Our target is a response regulator from Sphingomonas, and the stretch shown may be just one domain of it.

Target: MTVRTLLIDDDPDTRAIVALALDLHPDFAVAAVSRLDAADTLRRGVDAFDLILLDMKTSDMSAGALVGTVRQWSSSAAIPVLILSPKHSDAERSYRSAGAQGVIAKPFDPVALPDRVLDMLEPFGAPARRSAG

Starting binder: SEEESEEEEKIIVEFKFKMLKVFQFFYSKGFSLSSEEGKREFVSYLRNNPEEAEIYKELYREVKEHGLDKAKSPLVALAYEFLKELFEELERQ

Predicted structure:
């Protein structure tokens, strides 16, 4: 079972780190885009994805506004959104009210990241047999 | 050929894994990958660990030798340029 993931991240280095970490894990297929390209990507094929990873920058005003913008691009609230959050952002305190499934603080351990993501997706039909093993 | 494709895949997977370890080094110390201080610290680490530095150099050469720095994987290309910057810094110091 493969989690088809859209990574939305404007920082090309962080985008590469996350994409690399997921790409090495057999349960992930990742497409990484900037915010500029994300709207068209989601409009063309929202059904192509099971997960959105959304990078929140220190310059973002609120997690809720950012998630709301991404939801407009996807036309769907069904795809879980996980936020990659800078320290001391509002996402760490209130990601549920922002409309996200969860938050992963930056900096994160990229080796542990894929399993961390799978654990967070368990309520959304997580890959079979992964968490039990 | 199928055997060349399998060898190239093995090189790519090993390269990706080693680059993930580099990224883990940065993140364990609180650096973004764009951090010049982080790059200097990793280069200092390599100077003090020449056997490990040689492993990265061999992978860098293998990726270039097989033309994999020009492969269809933007991720490999980006990681390769990152490592190239680190080696240029290593040679300067």
């Amino acid at each position: 079972m493969t989690v088809r993931t859209l990574l939305i991240d404007d920082d090309p280095d962080t985008r590469a780190i996350v994409a690399l970490a997921l790409d090495l894990h057999p349960d992930f297929a990742v497409a990484a885009v900037s915010r500029l390209d994300a709207a068209d990507t989601l409009r063309r094929g929202v059904d192509a994805f099971d997960l959105i990873l959304l990078d929140m920058k220190t310059s973002d005003m609120s997690a809720g506004a950012l998630v709301g913008t991404v939801r407009q691009w996807s036309s769907s609230a069904a795809i879980p959104v996980l936020i990659l959050s800078p320290k001391h952002s509002d996402a760490e305190r209130s990601y549920r009210s922002a409309g996200a499934q969860g938050v992963i603080a930056k900096p994160f351990d990229p080796v542990a990241l894929p399993d961390r993501v799978l654990d967070m997706l368990e309520p959304f039909g997580a890959p079979a047999r992964r968490s039990a093993g | 050929s199928e055997e060349e494709s399998e060898e190239e895949e093995k090189i790519i997977v090993e390269f990706k894994f080693k680059m993930l370890k580099v990224f883990q080094f940065f993140y364990s110390k609180g650096f973004s990958l764009s951090s010049e201080e982080g790059k200097r610290e990793f280069v200092s680490y390599l100077r003090n660990n020449p056997e490990e530095a040689e492993i990265y150099k061999e992978l860098y050469r293998e990726v270039k030798e097989h033309g994999l720095d020009k492969a269809k994987s933007p991720l490999v290309a980006l990681a390769y340029e990152f490592l190239k910057e680190l080696f240029e810094e290593l040679e300067r110091q």

Nothing you'll hear has been measured at the bench: the structures, and the calls on which design binds better, are all computed predictions.

The first step makes two mutations in the binder, Q24S on helix 1 and L83Y on helix 4. Gln24 hydrogen-bonds to the target's Asp109 and lies against its Pro110 and Val111, while Leu83 has no steady contact with the target. The modelled grip of the Q24S and L83Y variant on the target tightens, so both mutations stay and this is now the running best. Ser24 keeps only Pro110, Tyr83 still contacts nothing, and the binder's Leu20 lets go of Pro110. On paper that is a loss, so the contacts don't explain the gain.

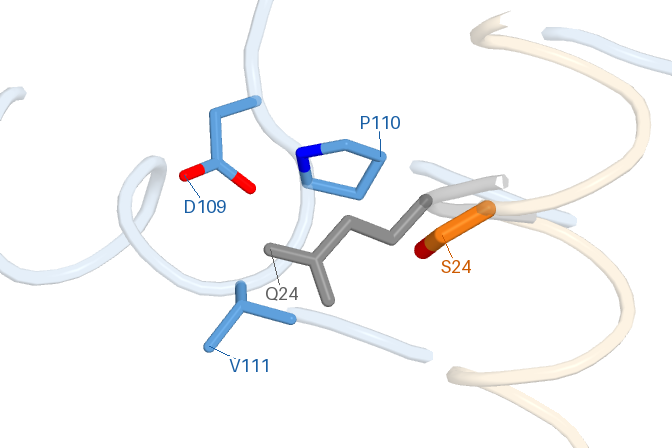
The binder's Q24S mutation near the target's Asp109, Pro110 and Val111, with the old side chain gray, the new one orange and the target's residues blue. Each close-up shows one of several predicted models, with close polar atoms joined by dashes; the text follows the consensus of the predictions, so the two can differ.

Next, still on helix 1, come L20N and F23Y. The binder's Leu20 nestles among the target's Leu20, Ala21, Leu24 and Val111, and Phe23 covers Ile17 and Leu20. Predicted affinity for the L20N and F23Y variant goes down, and a long way, so the running best stands. The model can't place either new side chain reliably. A likely reason is that both mutations bring polar groups to a greasy surface, though we can't say which one hurts more.

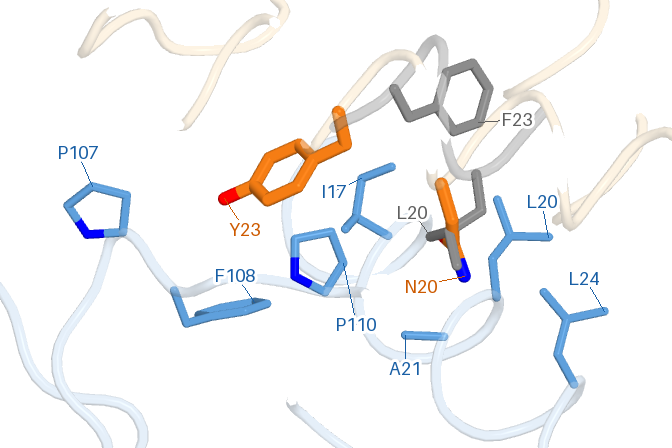
The binder's L20N and F23Y mutations, with the target's Ile17, Leu20, Ala21, Leu24, Pro107, Phe108 and Pro110.

The third step pairs F17A with L20M, both on helix 1. Phe17 rests on the target's Leu24, and the binder's Leu20 sits in the cluster we just met. Flagging F17A with L20M: probably looser than the running best, which is kept. Ala17 hardly reaches Leu24. Met20 swaps Val111 for Pro110, and Ser24 loses its hold on Pro110. The lost bulk at position 17 may well matter, but L20M came along with it, so the blame is shared.

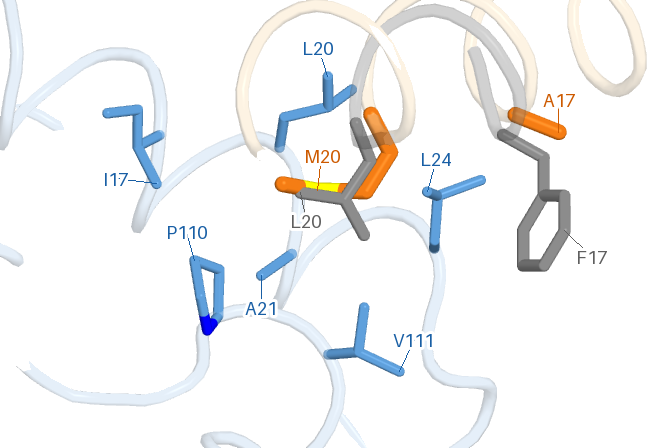
The binder's F17A and L20M mutations, with the target's Ile17, Leu20, Ala21, Leu24, Pro110 and Val111.

Now M19W and Y27I, again on helix 1. Met19 touches the target's Leu20. Tyr27 has a bigger job, lying against Ile17, Pro107, Phe108 and Pro110. The modelled grip of the M19W and Y27I variant on the target loosens badly, and we go back to the running best. Neither new residue gets a trustworthy position. Isoleucine has no aromatic ring to spread over those prolines and Phe108, which may be part of the trouble; the large tryptophan may be another part.

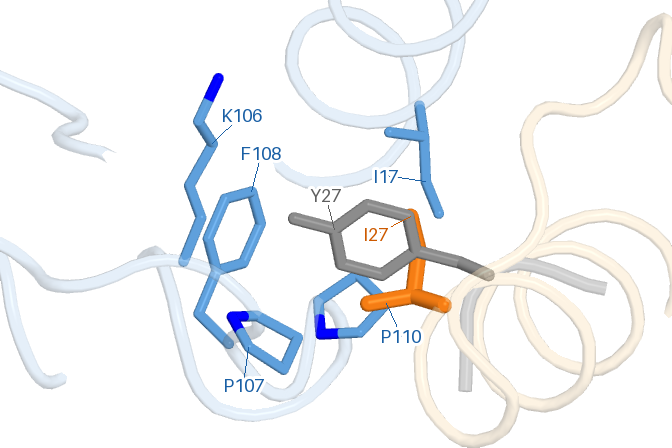
The binder's Y27I mutation, with the target's Ile17, Lys106, Pro107, Phe108 and Pro110.

The fifth step is K16R plus M19L. Lys16 forms a salt bridge with the target's Asp23 and packs against Leu20 and Leu24; Met19 touches Leu20. Predicted affinity for the K16R and M19L variant goes down, again by a lot, so neither mutation is kept. Yet Arg16 holds on to the salt bridge and Leu20, losing only Leu24, and Leu19 touches what Met19 did. On helix 4, the binder's Leu75 also loses Ala19. Those are small changes for so large a drop, and the contacts don't really account for it.

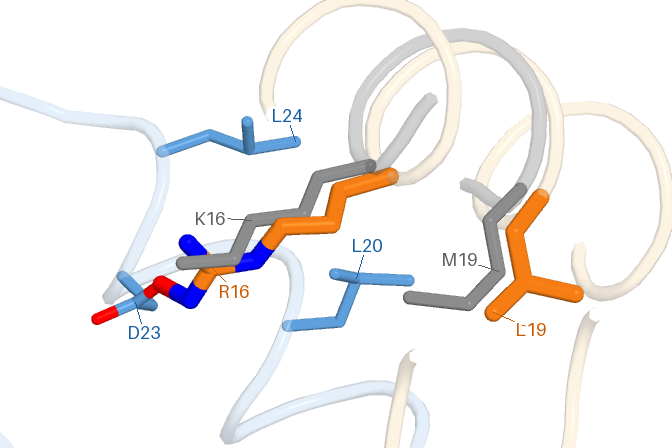
The binder's K16R and M19L mutations, with the target's Leu20, Asp23 and Leu24.

Next we have F17V and F23E. Phe17 sits on the target's Leu24, and Phe23 on Ile17 and Leu20. Flagging F17V with F23E: probably much looser than the running best, which therefore stays. Val17 still reaches Leu24, but Glu23 keeps only Ile17, and in the loop Leu33 drops its packing on Asp13. A charged side chain is a poor partner for isoleucine and leucine, so F23E is a reasonable suspect, though not an isolated one.

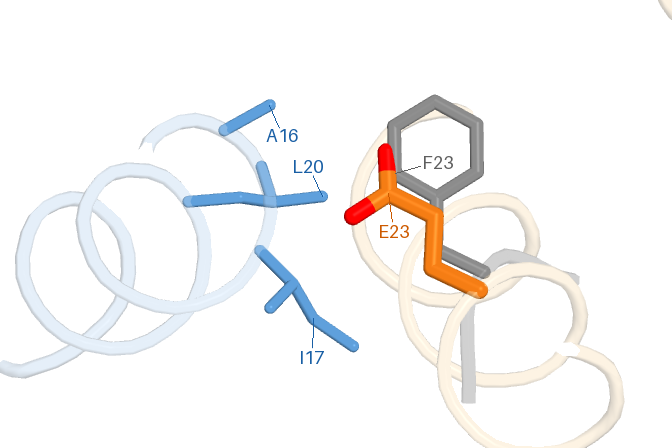
The binder's F23E mutation, with the target's Ala16, Ile17 and Leu20.

This step changes the two ends of the helix 1 contact region, with V13H and S28L. Val13 only grazes the target's Leu24, and Ser28 has no steady contact. The modelled grip of the V13H and S28L variant on the target tightens, and both mutations join the running best. His13 now packs properly against Leu24, and Leu28 just brushes Pro107 and Phe108. Larger side chains reaching a little more of the surface would fit the gain, but we can't divide it between them.

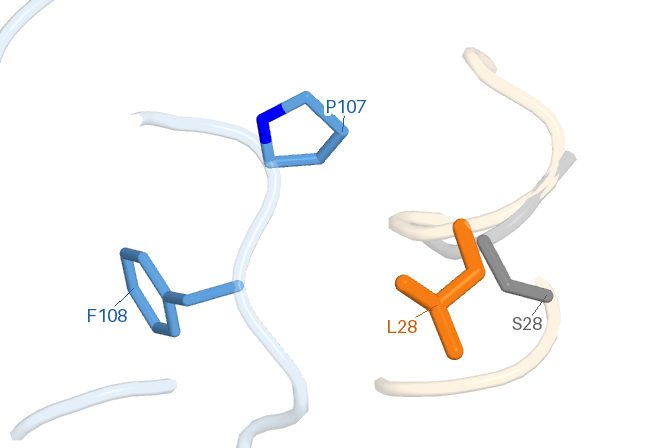
The binder's S28L mutation, with the target's Pro107 and Phe108.

From that new running best, we try F23M on helix 1 and A77K on helix 4. Phe23 covers the target's Ile17 and Leu20, and Ala77 touches nothing there. Predicted affinity for the F23M and A77K variant goes up, so we keep the pair. Met23 holds Ile17 but gives up Leu20, Lys77 still has no target contact, and the binder's Leu78 gains one with Ala16. Methionine at least keeps position 23 nonpolar, which suits this surface, but what Lys77 adds is unclear.

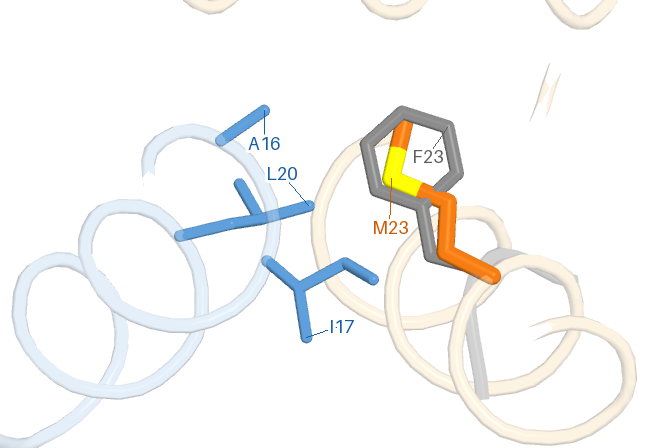
The binder's F23M mutation, with the target's Ala16, Ile17 and Leu20.

Now S73D, in a loop, and A79I, on helix 4. Neither Ser73 nor Ala79 has a steady contact with the target. Flagging S73D with A79I: probably far looser than the running best, so we undo both. That's despite some new contacts: Ile79 reaches the target's Leu20, Met23 reaches Ala16, and Ser32 and the backbone of Ser34 hydrogen-bond to Asp13. What goes missing is Leu33's packing on Asp13 and Ile17. Perhaps that loss outweighs the gains.

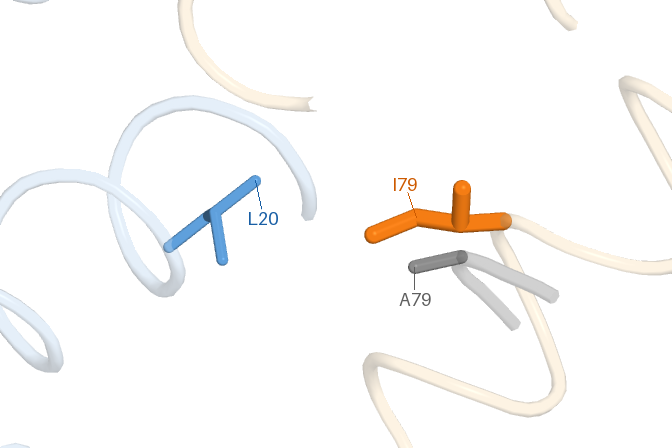
The binder's A79I mutation, with the target's Leu20.

K16R comes back here, this time with F17Y. Lys16 has its salt bridge to the target's Asp23 and its packing on Leu20 and Leu24; Phe17 has Leu24. The modelled grip of the K16R and F17Y variant on the target loosens sharply, and the running best holds. Arg16 reproduces every one of lysine's contacts, while Tyr17 only skims Leu24. Tyrosine's added hydroxyl may sit poorly beside a leucine. Arginine has now been in two failing pairs, which is suggestive but no proof.

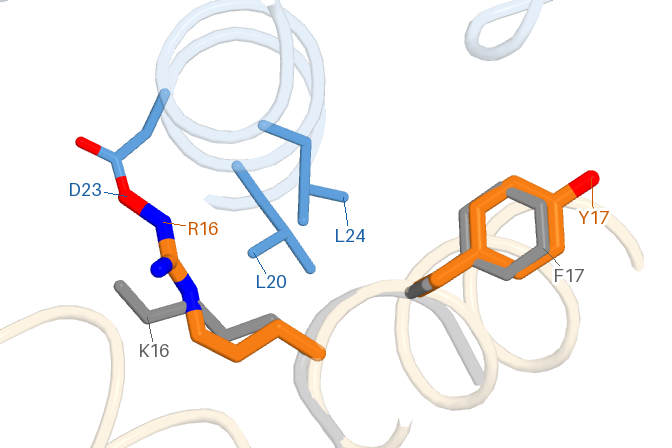
The binder's K16R and F17Y mutations, with the target's Leu20, Asp23 and Leu24.

Next, F17Q with Y27H. Phe17 still packs against the target's Leu24, and in the current design Tyr27 covers Thr14, Ile17, Pro107, Phe108 and Pro110. Predicted affinity for the F17Q and Y27H variant goes down, though less steeply than in the last step, and we discard both. Gln17 keeps Leu24, and His27 keeps everything except Thr14. Both replacements are more polar than a greasy surface would favor, which is a plausible reason.

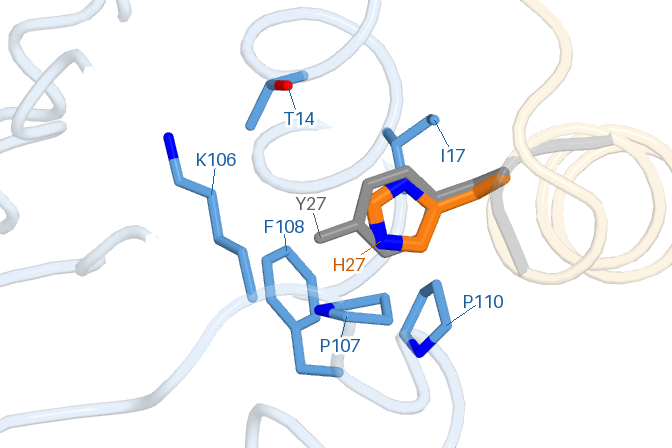
The binder's Y27H mutation, with the target's Thr14, Ile17, Lys106, Pro107, Phe108 and Pro110.

Then Y27K goes in with L33E. Tyr27 has the five contacts just listed. Leu33, in the loop after helix 1, packs on the target's Asp13 and Ile17, and its backbone hydrogen-bonds to Asp13. Flagging Y27K with L33E: probably much looser than the running best, which we keep. Neither new side chain can be placed with confidence. Glu33 would bring a negative charge towards Asp13, also negative, so repulsion is a fair guess, with the loss of Tyr27's ring as a second one.

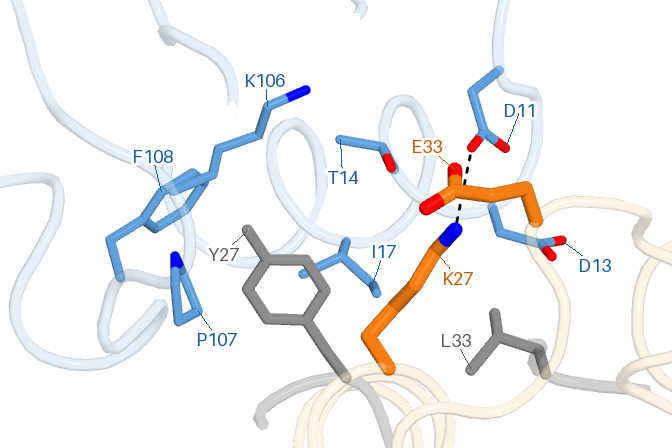
The binder's Y27K and L33E mutations, with the target's Asp11, Asp13, Thr14, Ile17, Lys106, Pro107 and Phe108.

The next two mutations are V22A on helix 1 and E36K on helix 2, and neither original residue has a steady contact with the target. The modelled grip of the V22A and E36K variant on the target loosens greatly, so both go. The new residues don't touch the target either. Around them, Met19 gains Leu20, Ser32 gains a hydrogen bond to Asp13 and Ser34 gains Pro12, but Leu33 again loses Asp13 and Ile17. We can't tell whether that loss is the cause or a symptom.

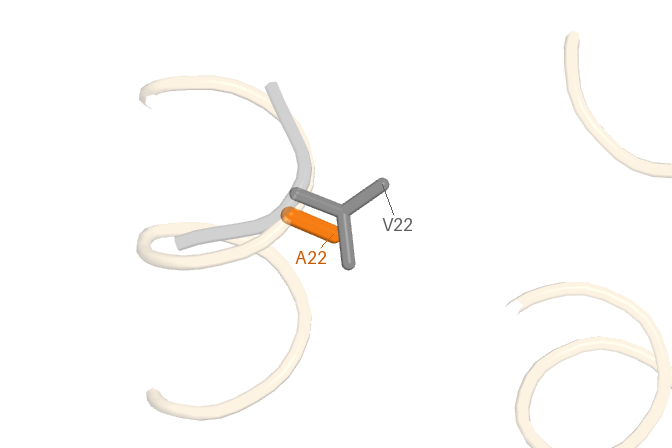
The binder's V22A mutation, with no target residue close enough to be drawn.

Back at the interface, we try S24F and S32L. Ser24 lies on the target's Pro110, and Ser32, in the loop, only just meets Asp13. Predicted affinity for the S24F and S32L variant goes down, once more by a lot, and the serines stay. The model finds no dependable place for either new side chain. Phenylalanine may simply be too bulky at position 24, but S32L could be at fault too.

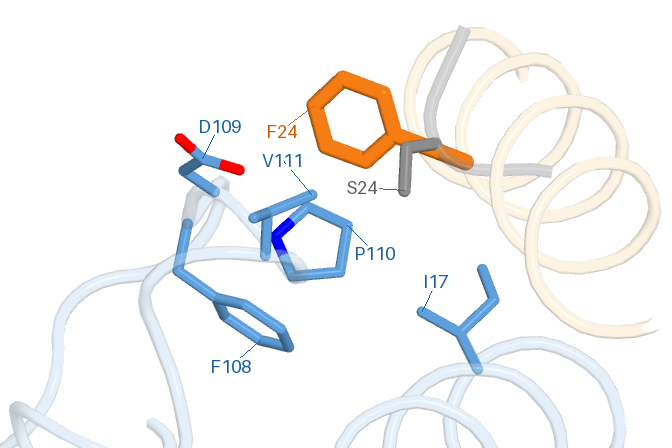
The binder's S24F mutation, with the target's Ile17, Phe108, Asp109, Pro110 and Val111.

Here we pair Y27L with L33W. Tyr27 spans the target's Thr14, Ile17, Pro107, Phe108 and Pro110; Leu33 has Asp13 and Ile17. Flagging Y27L with L33W: probably far looser than the running best, which survives. Trp33 actually does well by contacts, keeping both neighbors and hydrogen-bonding to Asp13, including its backbone. Met19, Met23 and Ser32 also gain contacts. But Leu27 keeps only Ile17 and Pro110, Phe17 loses Leu24, and Leu78 loses Ala16. The smaller, ringless side chain at 27 is one likely cost.

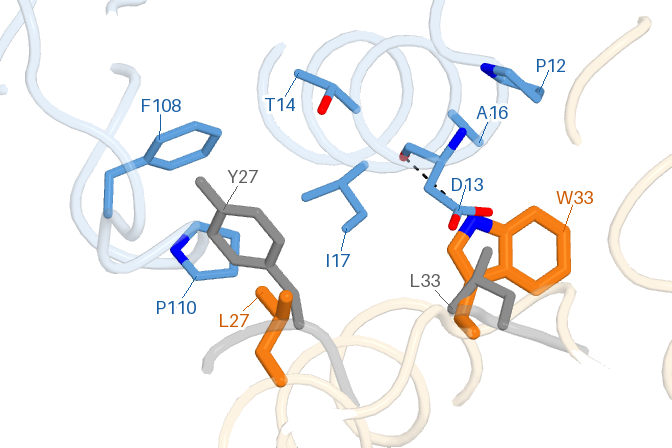
The binder's Y27L and L33W mutations, with the target's Pro12, Asp13, Thr14, Ala16, Ile17, Phe108 and Pro110.

Now L20I and S32K. The binder's Leu20 packs among the target's Leu20, Ala21, Leu24 and Val111, and Ser32 grazes Asp13. The modelled grip of the L20I and S32K variant on the target loosens a great deal, so we revert both. Lys32 does form a salt bridge with Asp11 and packs on Asp13. Ile20 picks up Ile17 but loses Val111, and Phe17 lets go of Leu24. Perhaps the disturbed greasy packing costs more than the new charge pair returns.

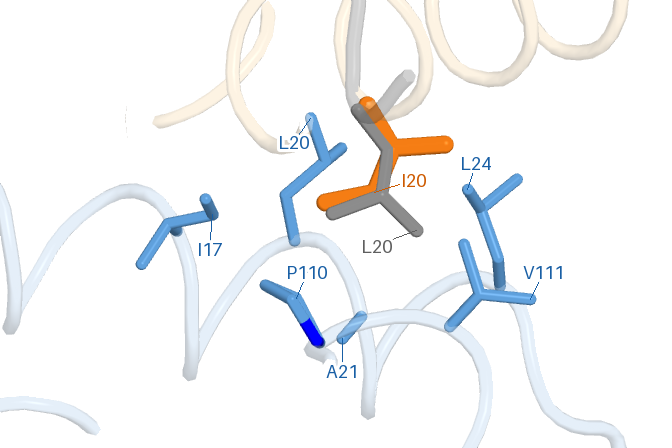
The binder's L20I mutation, with the target's Ile17, Leu20, Ala21, Leu24, Pro110 and Val111.

L33E returns in this step, now with L78G on helix 4. Leu33 has its backbone hydrogen bond to the target's Asp13 and its packing on Asp13 and Ile17, and Leu78 packs on Ala16. Predicted affinity for the L33E and L78G variant goes down, by a wide margin, and the running best is unchanged. Glu33 ends up near the like-charged Asp13, and Gly78, with no side chain, loses Ala16, though Met23 gains it. Repulsion at 33 and lost packing at 78 are both plausible reasons.

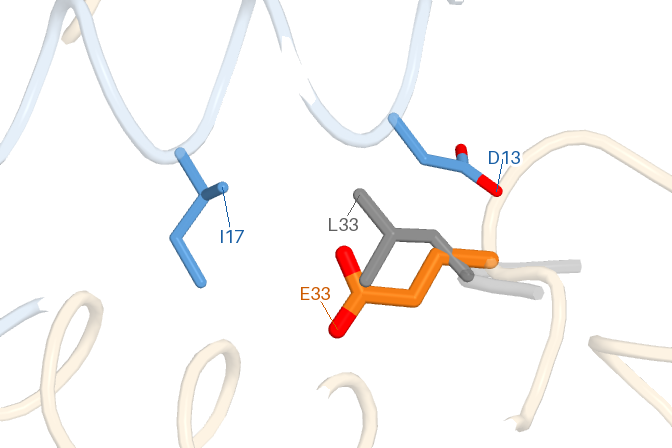
The binder's L33E mutation, with the target's Asp13 and Ile17.

That was the last step, so the overall best is the design carrying Q24S, L83Y, V13H, S28L, F23M and A77K. It is predicted to bind far better than the starting binder.

Final binder: SEEESEEEEKIIHEFKFKMLKVMSFFYLKGFSLSSEEGKREFVSYLRNNPEEAEIYKELYREVKEHGLDKAKSPLVKLAYEFYKELFEELERQ

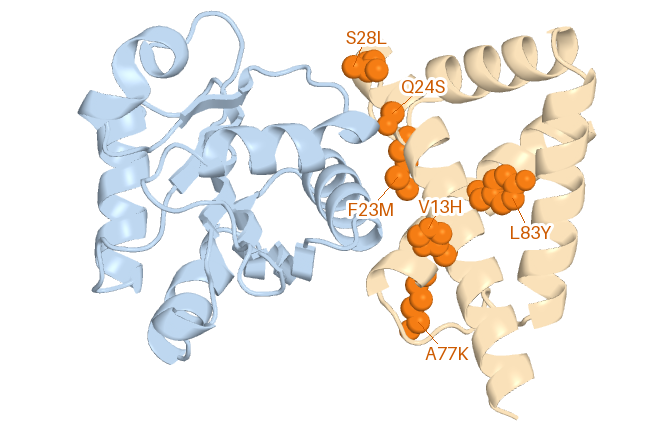
The whole final complex, with the target pale blue, the binder pale orange and the side chains that differ from the start shown as orange spheres.

So what does this target want? The predictions favor a greasy helix 1 with a positive charge at its edge. Leu20 sits at the center, and asparagine, methionine and isoleucine all lose there in pairs. Position 17 looks best as phenylalanine, since alanine, valine, tyrosine and glutamine all come out behind. Position 27 seems to want tyrosine's broad ring: isoleucine, histidine, lysine and leucine each fail in company. Position 23 should stay nonpolar, with methionine in the best design, and position 24 seems to suit a small serine. Lys16 pairs with Asp23, and arginine is not a safe substitute. At the edges, His13 and Leu28 arrive together in a winning pair.

In the loop, keep Leu33 and avoid an acid facing Asp13. On helix 4, Leu75 and Leu78 add greasy contacts; 75 was never varied, and glycine at 78 loses only alongside L33E. Be wary, too, of residues that touch nothing, because changing them can still go with a large predicted loss. And since every step changed two residues, treat each of these as a strong hint, not a settled rule.